# Fitting a nanobody to a DUF4313 protein

The target is a DUF4313 domain-containing protein from the Terrabacteria group, possibly one domain of a longer chain. The site consists mostly of strands and loops, with a little helix, and offers several tyrosines and acidic side chains. The binder is a 120-residue nanobody.

Target sequence: MKESIGNFKGDNLYLTVASYQNNKRIYVGVDTEEESYADLTINLTDLMIPDEDYIFVNGDMTRDLRNFLEEKGIISESIETYQYNMGKYDMVQVDFDLLKQYDPDGFKDFKETKSKDMEI

Starting nanobody: QVQLQESGGGLVQPGGSLRLSCAASGSISSFRTFGWYRQDPGKGRELVALIRNKGRTSYAGSVKGRFTISRDNAKNTVYLEMSSLKPEDTAVYYCNALRLGPGSLIEEFWGQGTQVTVSS

The predicted pose of the binder on its target:
Amino acid sequence: MKESIGNFKGDNLYLTVASYQNNKRIYVGVDTEEESYADLTINLTDLMIPDEDYIFVNGDMTRDLRNFLEEKGIISESIETYQYNMGKYDMVQVDFDLLKQYDPDGFKDFKETKSKDMEI
Amino acid sequence: QVQLQESGGGLVQPGGSLRLSCAASGSISSFRTFGWYRQDPGKGRELVALIRNKGRTSYAGSVKGRFTISRDNAKNTVYLEMSSLKPEDTAVYYCNALRLGPGSLIEEFWGQGTQVTVSS
Repeated sequence: MKESIGNFKGDNLYLTVASYQNNKRIYVGVDTEEESYADLTINLTDLMIPDEDYIFVNGDMTRDLRNFLEEKGIISESIETYQYNMGKYDMVQVDFDLLKQYDPDGFKDFKETKSKDMEI
Repeated sequence: QVQLQESGGGLVQPGGSLRLSCAASGSISSFRTFGWYRQDPGKGRELVALIRNKGRTSYAGSVKGRFTISRDNAKNTVYLEMSSLKPEDTAVYYCNALRLGPGSLIEEFWGQGTQVTVSS
């Protein structure tokens, strides 16, 4: 049973940590007890990231939900903003210690996937 | 392994309506997120609408009130009902799906796209 990151507008929220299959970048999603709520990350494969704990914020993230995650320390404030299509995508840093706390199994799988990807 | 095929695009006058379909070659009931994106030539893809495994929907502000996403799990199909179409809605529309698989891998699937043209 995963630990909740807190209550947001009447819903207890949870993190899902995973890896995008195609480039092994970190995926982070936000769930309620019953279903997925929002995708935090978006896999902008054409844009480089400085290290594995940098992500681009998905347009699915409302300002209020993003503020909630920033307040919890799960994501940083925007480091850089990219104009990629008709919208802007902020790059932020995620706190790996908090990801491990809120989804230890998903984070373990992410680290194991990264280890396999680098062996070759 | 899962394939997505869009259909229903075409040429329509401003103010007109279209219904896009995205047929999956397998069950869609396990997918975390299903959605529609659109893309102008030479640009990245813009989120249009998302539908989650229990039916919660999200829309881009530019289409809210005009477009409706829905799903039919029995037919393994997701729909985008588009009304009050504007020349600015002209784009290639892509179906997208995310599935969380074993080992915490996010599989991302894209269709081939269907052209929507709203002539002024």

All structures and outcomes here come from computation, with nothing measured by experiment. Residues are numbered sequentially along each chain, not by an antibody scheme. Every substitution is in the binder, and each design is built on the running best and compared with it.

## Thr57Ala

Thr57 lies in CDR2, the second binding loop, and has no stable contact with the target. With alanine there, the model finds binding about as likely as before. Alanine makes no lasting contact either, which probably explains the indifference. The starting nanobody remains the running best.

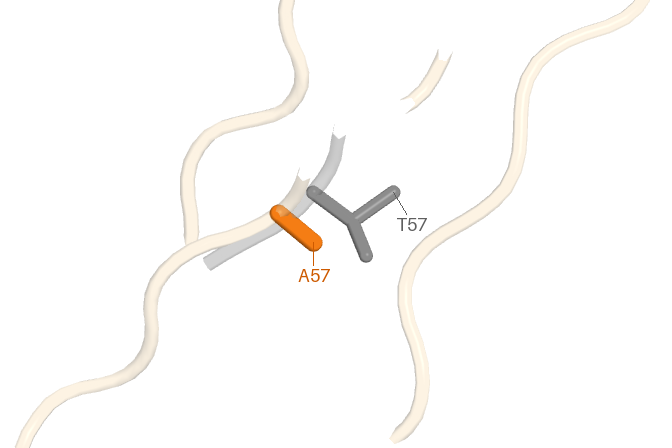
Thr57Ala, with the old side chain gray and the new one orange; target residues, blue in close-ups, are too distant to be drawn here. Each close-up shows one of several predicted models, with close polar atoms joined by dashes; the text counts only contacts that most of the models share.

## Asn53Ser/Ser58Gly/Ile106Phe

In CDR2, Asn53 grazes target Glu35 and Ser36, and Ser58 grazes target Asp60. Ile106 in CDR3 rests against target Ala18, Tyr20 and Tyr27, while its backbone hydrogen-bonds to those of Ser19 and Gln21.

By the model, this design is far less likely to bind. Ser53 gains a hydrogen bond to target Glu35 and Gly58 loses touch, while Phe106 keeps only target Ser19 and Tyr27. The ring may fit poorly where isoleucine sat, though its effect is not isolated.

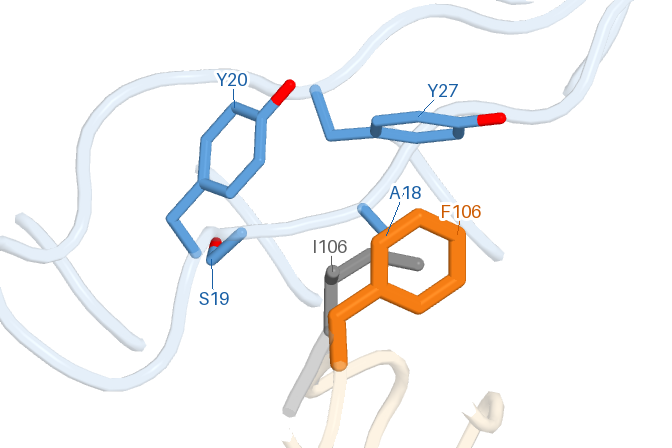
Ile106Phe beside target Ala18, Ser19, Tyr20 and Tyr27.

## Gly103Ser/Ser104Asn/Ile106Pro

All three positions are in CDR3. Gly103 skims target Asp109 and Thr113. Ser104 sits against target Ala18 and Asp109, hydrogen-bonds to the latter and pairs with the Ser19 backbone, as Ile106 also does.

Predicted binding becomes far less likely, and the model cannot place the nanobody reliably. Proline has no amide hydrogen to donate, so broken backbone pairing is a plausible cause, but the other substitutions may contribute.

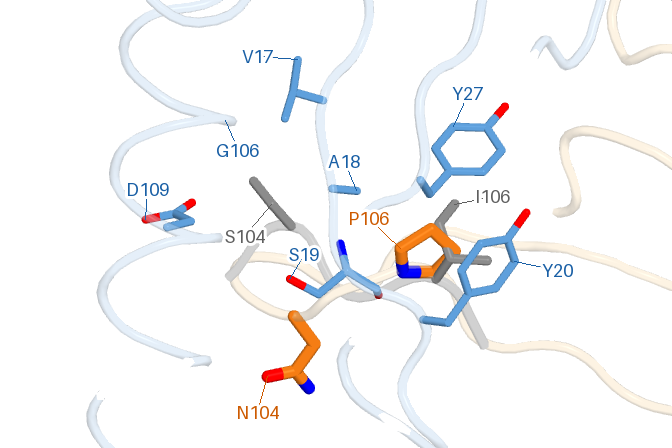
Ile106Pro and Ser104Asn laid onto the earlier design's pose, with target Ala18, Ser19, Tyr20, Tyr27 and Asp109.

## Thr33Ser/Arg52Tyr

Thr33 in CDR1 only just reaches target Asp39. Arg52 in CDR2 lies against target Tyr37, hydrogen-bonds to its backbone and forms a salt bridge with target Asp60.

The model rates the pair more likely to bind, and both are carried forward. Ser33 hydrogen-bonds to target Asp39. Tyr52 stretches along target Tyr37, Ala38 and Asp39, hydrogen-bonding to the Asp39 backbone and to Asp60. A closer fit along this strand seems to outweigh the lost salt bridge, though the credit cannot be divided.

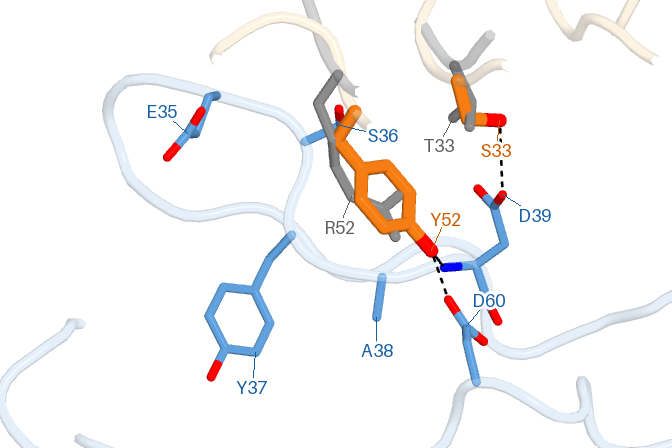
Arg52Tyr and Thr33Ser with target Glu35 through Asp39, and Asp60.

## Phe34Leu

Phe34 in CDR1 makes no sustained contact with the target. Leucine raises the modelled likelihood of binding and joins the running best. It does not engage the target either, so the contacts offer no explanation; altered packing beneath the loop is one possibility.

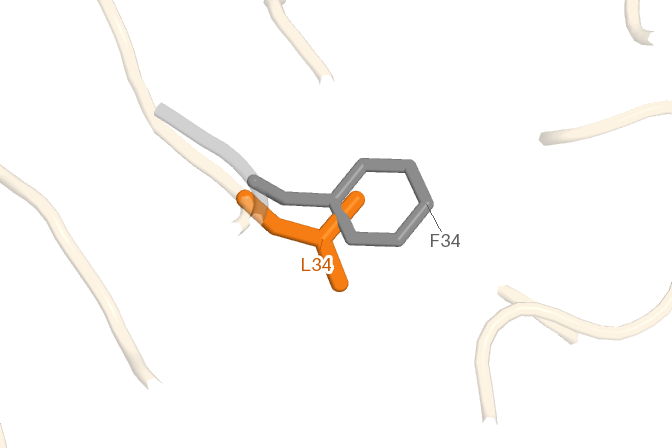
Phe34Leu, with no target residue near enough to draw.

## Ser33Arg/Tyr52Arg

Ser33 hydrogen-bonds to target Asp39, and Tyr52 covers the target strand from Tyr37 to Asp39. With two arginines, the design is less likely to bind, by the model.

Both form salt bridges to target Asp39, and Arg52 also to Asp60, but the binder's framework loses contacts with target Met86 and Tyr89. Accommodating the long side chains may cost more than matching the charge returns.

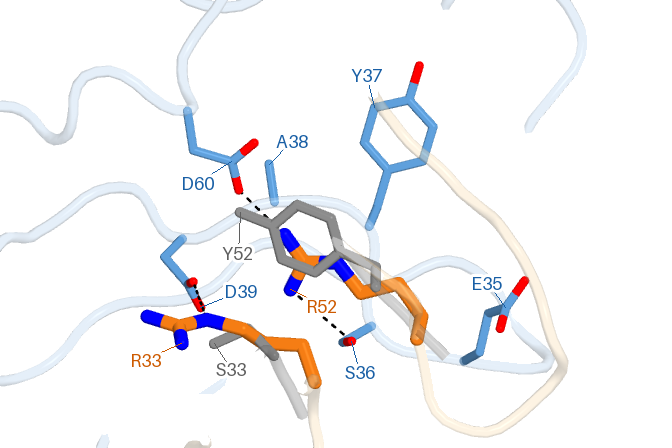
Tyr52Arg and Ser33Arg with target Glu35 through Asp39, and Asp60.

## Arg56Met

Arg56 in CDR2 leans on target Tyr37 and hydrogen-bonds to its backbone. The computed chance of binding is essentially unchanged, so arginine stays.

Methionine keeps the packing without the hydrogen bond. Binder Asn53 and Lys54 gain backbone bonds to target Ser36 as Lys54 loses its bond to Glu35, and these exchanges may roughly cancel.

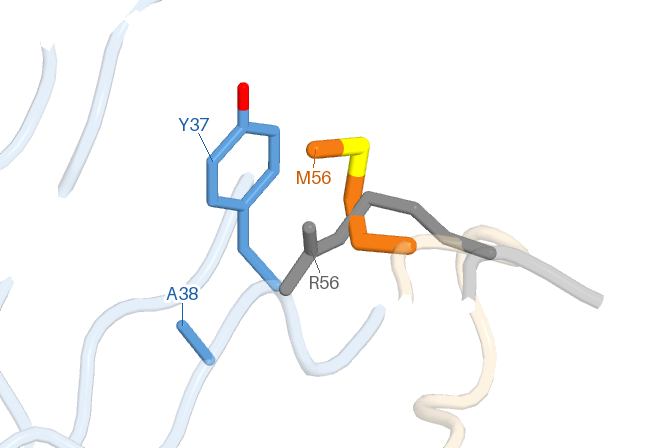
Arg56Met next to target Tyr37 and Ala38.

## Glu108Gln

Glu108 in CDR3 brushes target Tyr20 and Asn43. Removing its charge leaves the nanobody less likely to bind in the model. Glutamine brushes the same residues, and binder Leu50 and Tyr52 even gain contacts with target Asp60, so the contacts do not account for the decline.

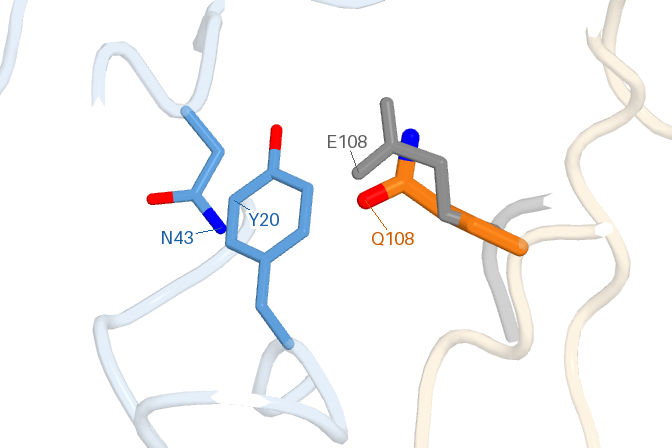
Glu108Gln near target Tyr20 and Asn43.

## Ser33Lys/Gly103His

Ser33 holds its hydrogen bond to target Asp39, while Gly103 is on the fringe of target Asp109. The model judges this combination less likely to bind.

His103 remains peripheral. Lys33 forms a salt bridge with target Asp39, but binder Tyr52 loses its bond to that residue's backbone, and framework bonds to target Met86 and Tyr89 disappear. The resemblance to the arginine design suggests crowding at position 33.

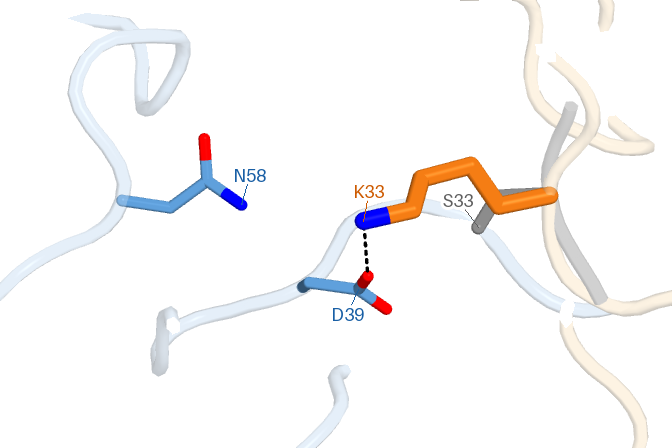
Ser33Lys with target Asp39 and Asn58.

## Glu107Asp

Glu107 in CDR3 makes only glancing contact with target Gln21. Shortening it by one carbon lowers the predicted likelihood of binding. Aspartate keeps both the charge and the faint contact, leaving no evident cause at the interface.

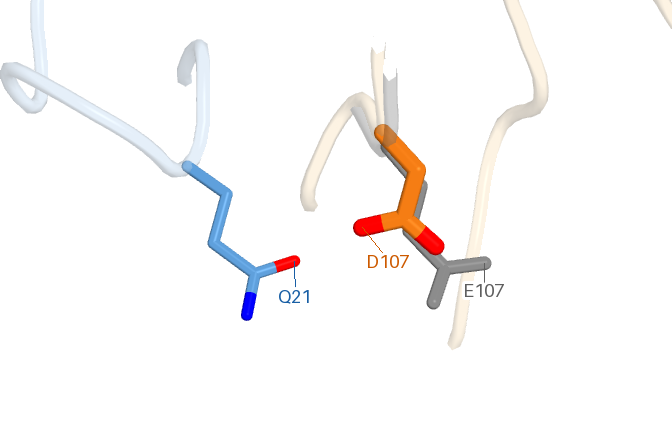
Glu107Asp beside target Gln21.

## Ser33Tyr

Here Ser33, the partner of target Asp39, changes alone. Binding is less likely, according to the model.

Tyrosine still hydrogen-bonds to Asp39 and also presses against it, but the nanobody shifts. Binder Arg32 loses its packing with target Tyr27, and binder Glu46 lets go of target Met86. This supports the idea that position 33 needs a small side chain.

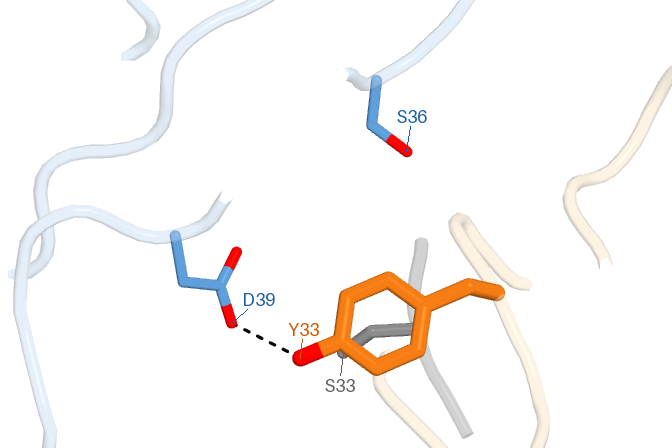
Ser33Tyr with target Ser36 and Asp39.

## Tyr52Phe/Asn53Ser/Leu105Asp

Tyr52 lies along target Tyr37 to Asp39 and bonds to the Asp39 backbone. Asn53 is loosely associated with target Glu35 and Ser36, as is Leu105 in CDR3 with target Ser19 and Thr113.

This design is more likely to bind, by the model, and becomes the running best. Phe52 covers target Ser36 to Ala38, Ser53 hydrogen-bonds to the side chain and backbone of target Ser36, and binder Asp105 hydrogen-bonds to target Gln21. Turning loose contacts into defined polar ones may be the benefit, although no single substitution can claim it.

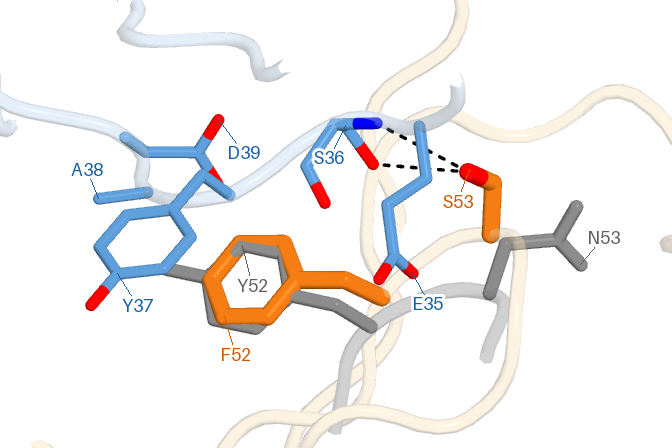
Tyr52Phe and Asn53Ser along target Glu35 through Asp39.

## Lys54Gly/Ile106His

Lys54 in CDR2 rests on target Glu35 and bonds to it through its own backbone. Ile106 occupies the patch formed by target Ala18, Tyr20 and Tyr27.

The modelled likelihood of binding falls steeply, and no dependable arrangement of the complex emerges. Polar histidine may suit that patch poorly, and glycine may loosen CDR2, but there are no contacts to check either idea against.

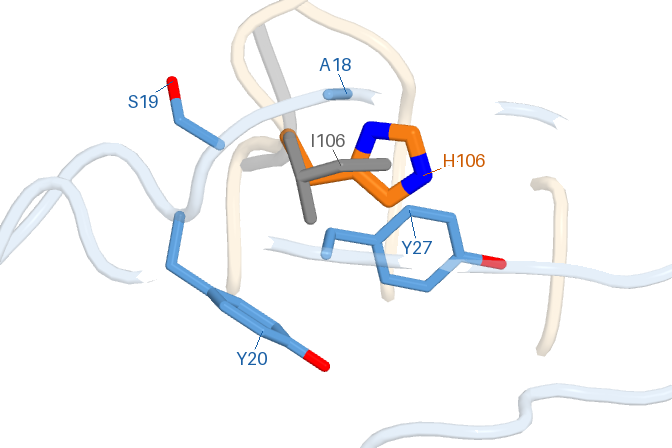
Ile106His with target Ala18, Ser19, Tyr20 and Tyr27.

## Arg56Trp

Arg56 still lies against target Tyr37 and bonds to its backbone. Tryptophan makes predicted binding less likely.

The indole spreads over target Thr32, Ser36 and Tyr37 without the hydrogen bond, and framework contacts rearrange around target Asn85, Gly87 and Tyr89. Since methionine gave up the same bond harmlessly, bulk is the more probable problem.

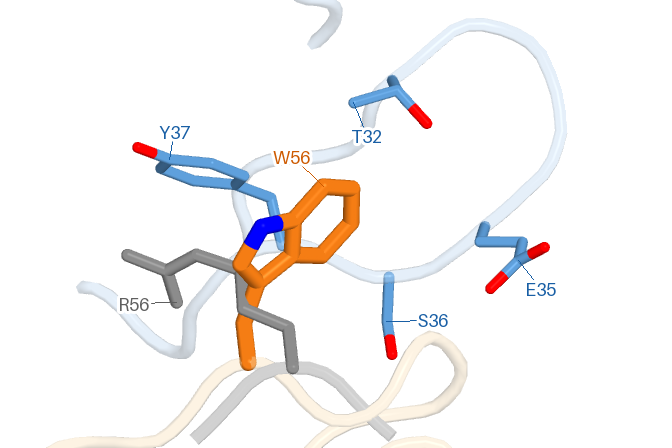
Arg56Trp among target Thr32, Glu35, Ser36 and Tyr37.

## Asp105Gln/Ile106His

Binder Asp105 bonds to target Gln21, and Ile106 sits against target Ala18, Tyr20 and Tyr27. Replacing both gives a design the model considers far less likely to bind.

Gln105 bonds to target Lys24 instead. His106 preserves the backbone pairing and the contact with target Tyr27, but loses Ala18 and Tyr20, as phenylalanine did. Backbone pairing may therefore be insufficient without the aliphatic fit, though Gln105 could share the blame.

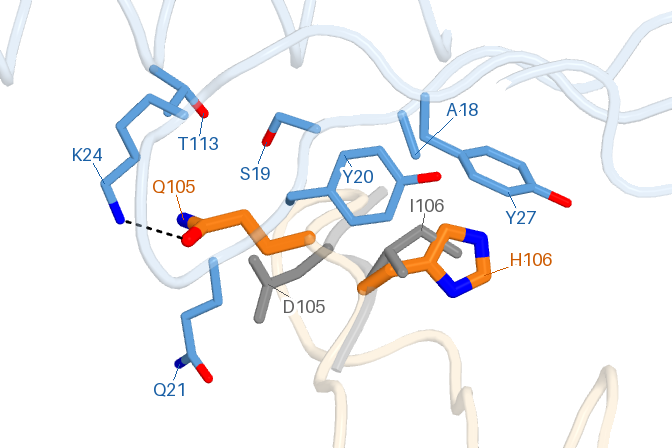
Ile106His and Asp105Gln with target Ala18 through Gln21, Lys24 and Tyr27.

## Lys54His/Ser104Val

Lys54 contacts target Glu35. Ser104 nestles against target Ala18 and Asp109, with hydrogen bonds to Asp109 and the Ser19 backbone. In the model, binding becomes far less likely.

His54 keeps the backbone bond to target Glu35 and leans on Tyr37. Val104 merely touches target Asp109, with the serine's hydrogen bonds gone, and binder Asp105 loses its bond to target Gln21. The branched, nonpolar valine probably unsettles CDR3, though His54 may also matter.

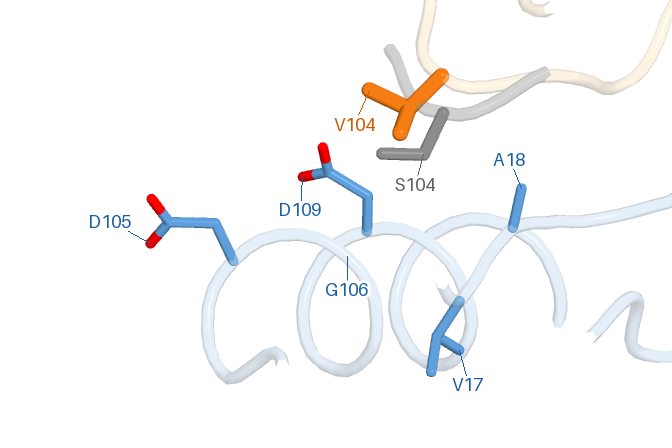
Ser104Val with the target's Val17, Ala18, Asp105, Gly106 and Asp109.

## Ser104Thr

This substitution adds just a methyl group to Ser104, where it meets target Ala18, Ser19 and Asp109. The result is far less likely to bind, by the model.

Threonine retains the serine's contacts, yet binder Asp105, Arg45 and Glu46 lose hydrogen bonds to target Gln21, Tyr89 and Asn85, respectively. Taken with valine, this suggests a space too tight for a branched side chain.

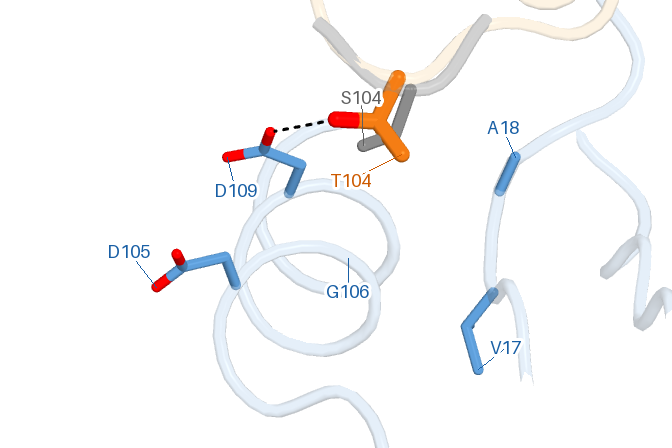
Ser104Thr with the target's Val17, Ala18, Asp105, Gly106 and Asp109.

## Lys54Asn

Lys54, which lies against target Glu35 and bonds to it through the backbone, now changes alone. The computed likelihood of binding drops.

Asparagine keeps those contacts and adds target Ser36 and Tyr37, while framework contacts with target Asn85, Gly87 and Tyr89 are lost. Those losses may be responsible, or lysine's charge may help beside this acidic loop.

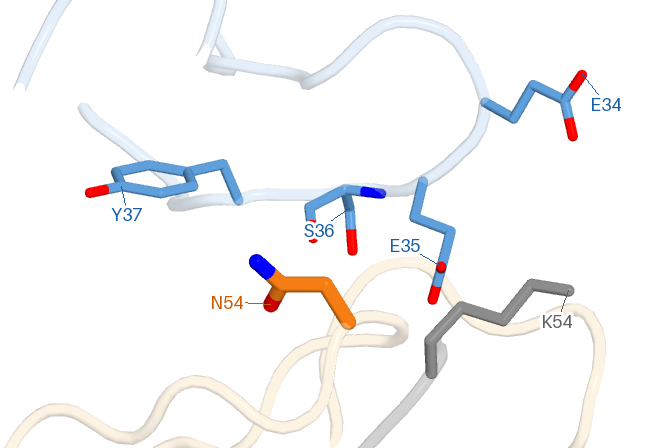
Lys54Asn beside target Glu34, Glu35, Ser36 and Tyr37.

## Arg56Gly/Asp105Leu

Arg56 engages target Tyr37, and binder Asp105 engages target Gln21. The model sees no real change in the likelihood of binding, so the running best stands.

Gly56 has no lasting contact, Leu105 again only skims target Ser19 and Thr113, and the framework trades some contacts for others. Both original side chains look dispensable, unless compensating effects hide their value.

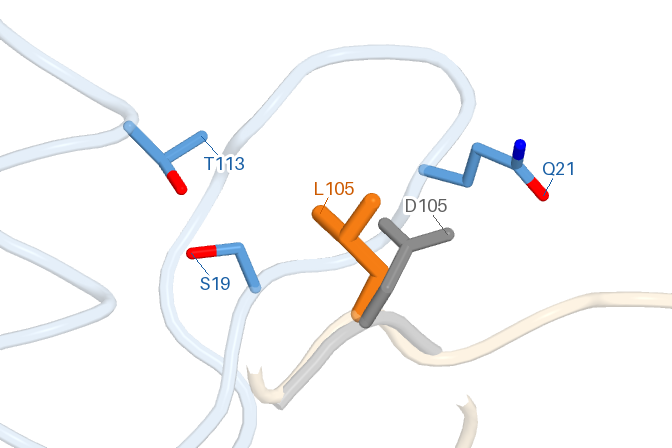
Asp105Leu with target Ser19, Gln21 and Thr113.

## The best design and what the target wants

The best design carries Thr33Ser/Phe34Leu/Arg52Phe/Asn53Ser/Leu105Asp. By the model, it is far more likely to bind than the starting nanobody, and its interface is predicted with confidence.

Final sequence: QVQLQESGGGLVQPGGSLRLSCAASGSISSFRSLGWYRQDPGKGRELVALIFSKGRTSYAGSVKGRFTISRDNAKNTVYLEMSSLKPEDTAVYYCNALRLGPGSDIEEFWGQGTQVTVSS

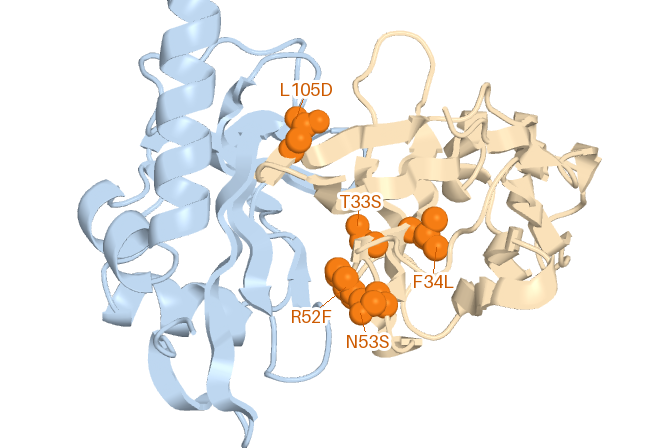
The final complex, with the target pale blue, the binder pale orange and side chains that differ from the start as orange spheres.

The predictions favor a CDR3 that pairs its backbone with target Ser19 and Gln21. That means a small serine at binder position 104, bonded to target Asp109, and an aliphatic isoleucine at 106 against target Ala18, Tyr20 and Tyr27. Every design that alters either fares far worse, although Ile106 is never changed alone.

Along target Glu35 to Asp39, they favor a binder with serine at 33, an aromatic ring at 52, serine at 53 and lysine at 54. Binder Arg32 forms a salt bridge with target Asp31, and framework residues 45 to 47 meet the target around Asn85 to Tyr89, though none of these is tested by substitution. The binder's Leu34, Glu107 and Glu108 are preferred for reasons the contacts do not reveal, while positions 56, 57 and 105 allow some latitude.

The changes to avoid, by these predictions, are bulk at 33, branching at 104, rings at 106 and tryptophan at 56. Extra salt bridges or broader local packing tend not to pay when contacts elsewhere in the interface give way.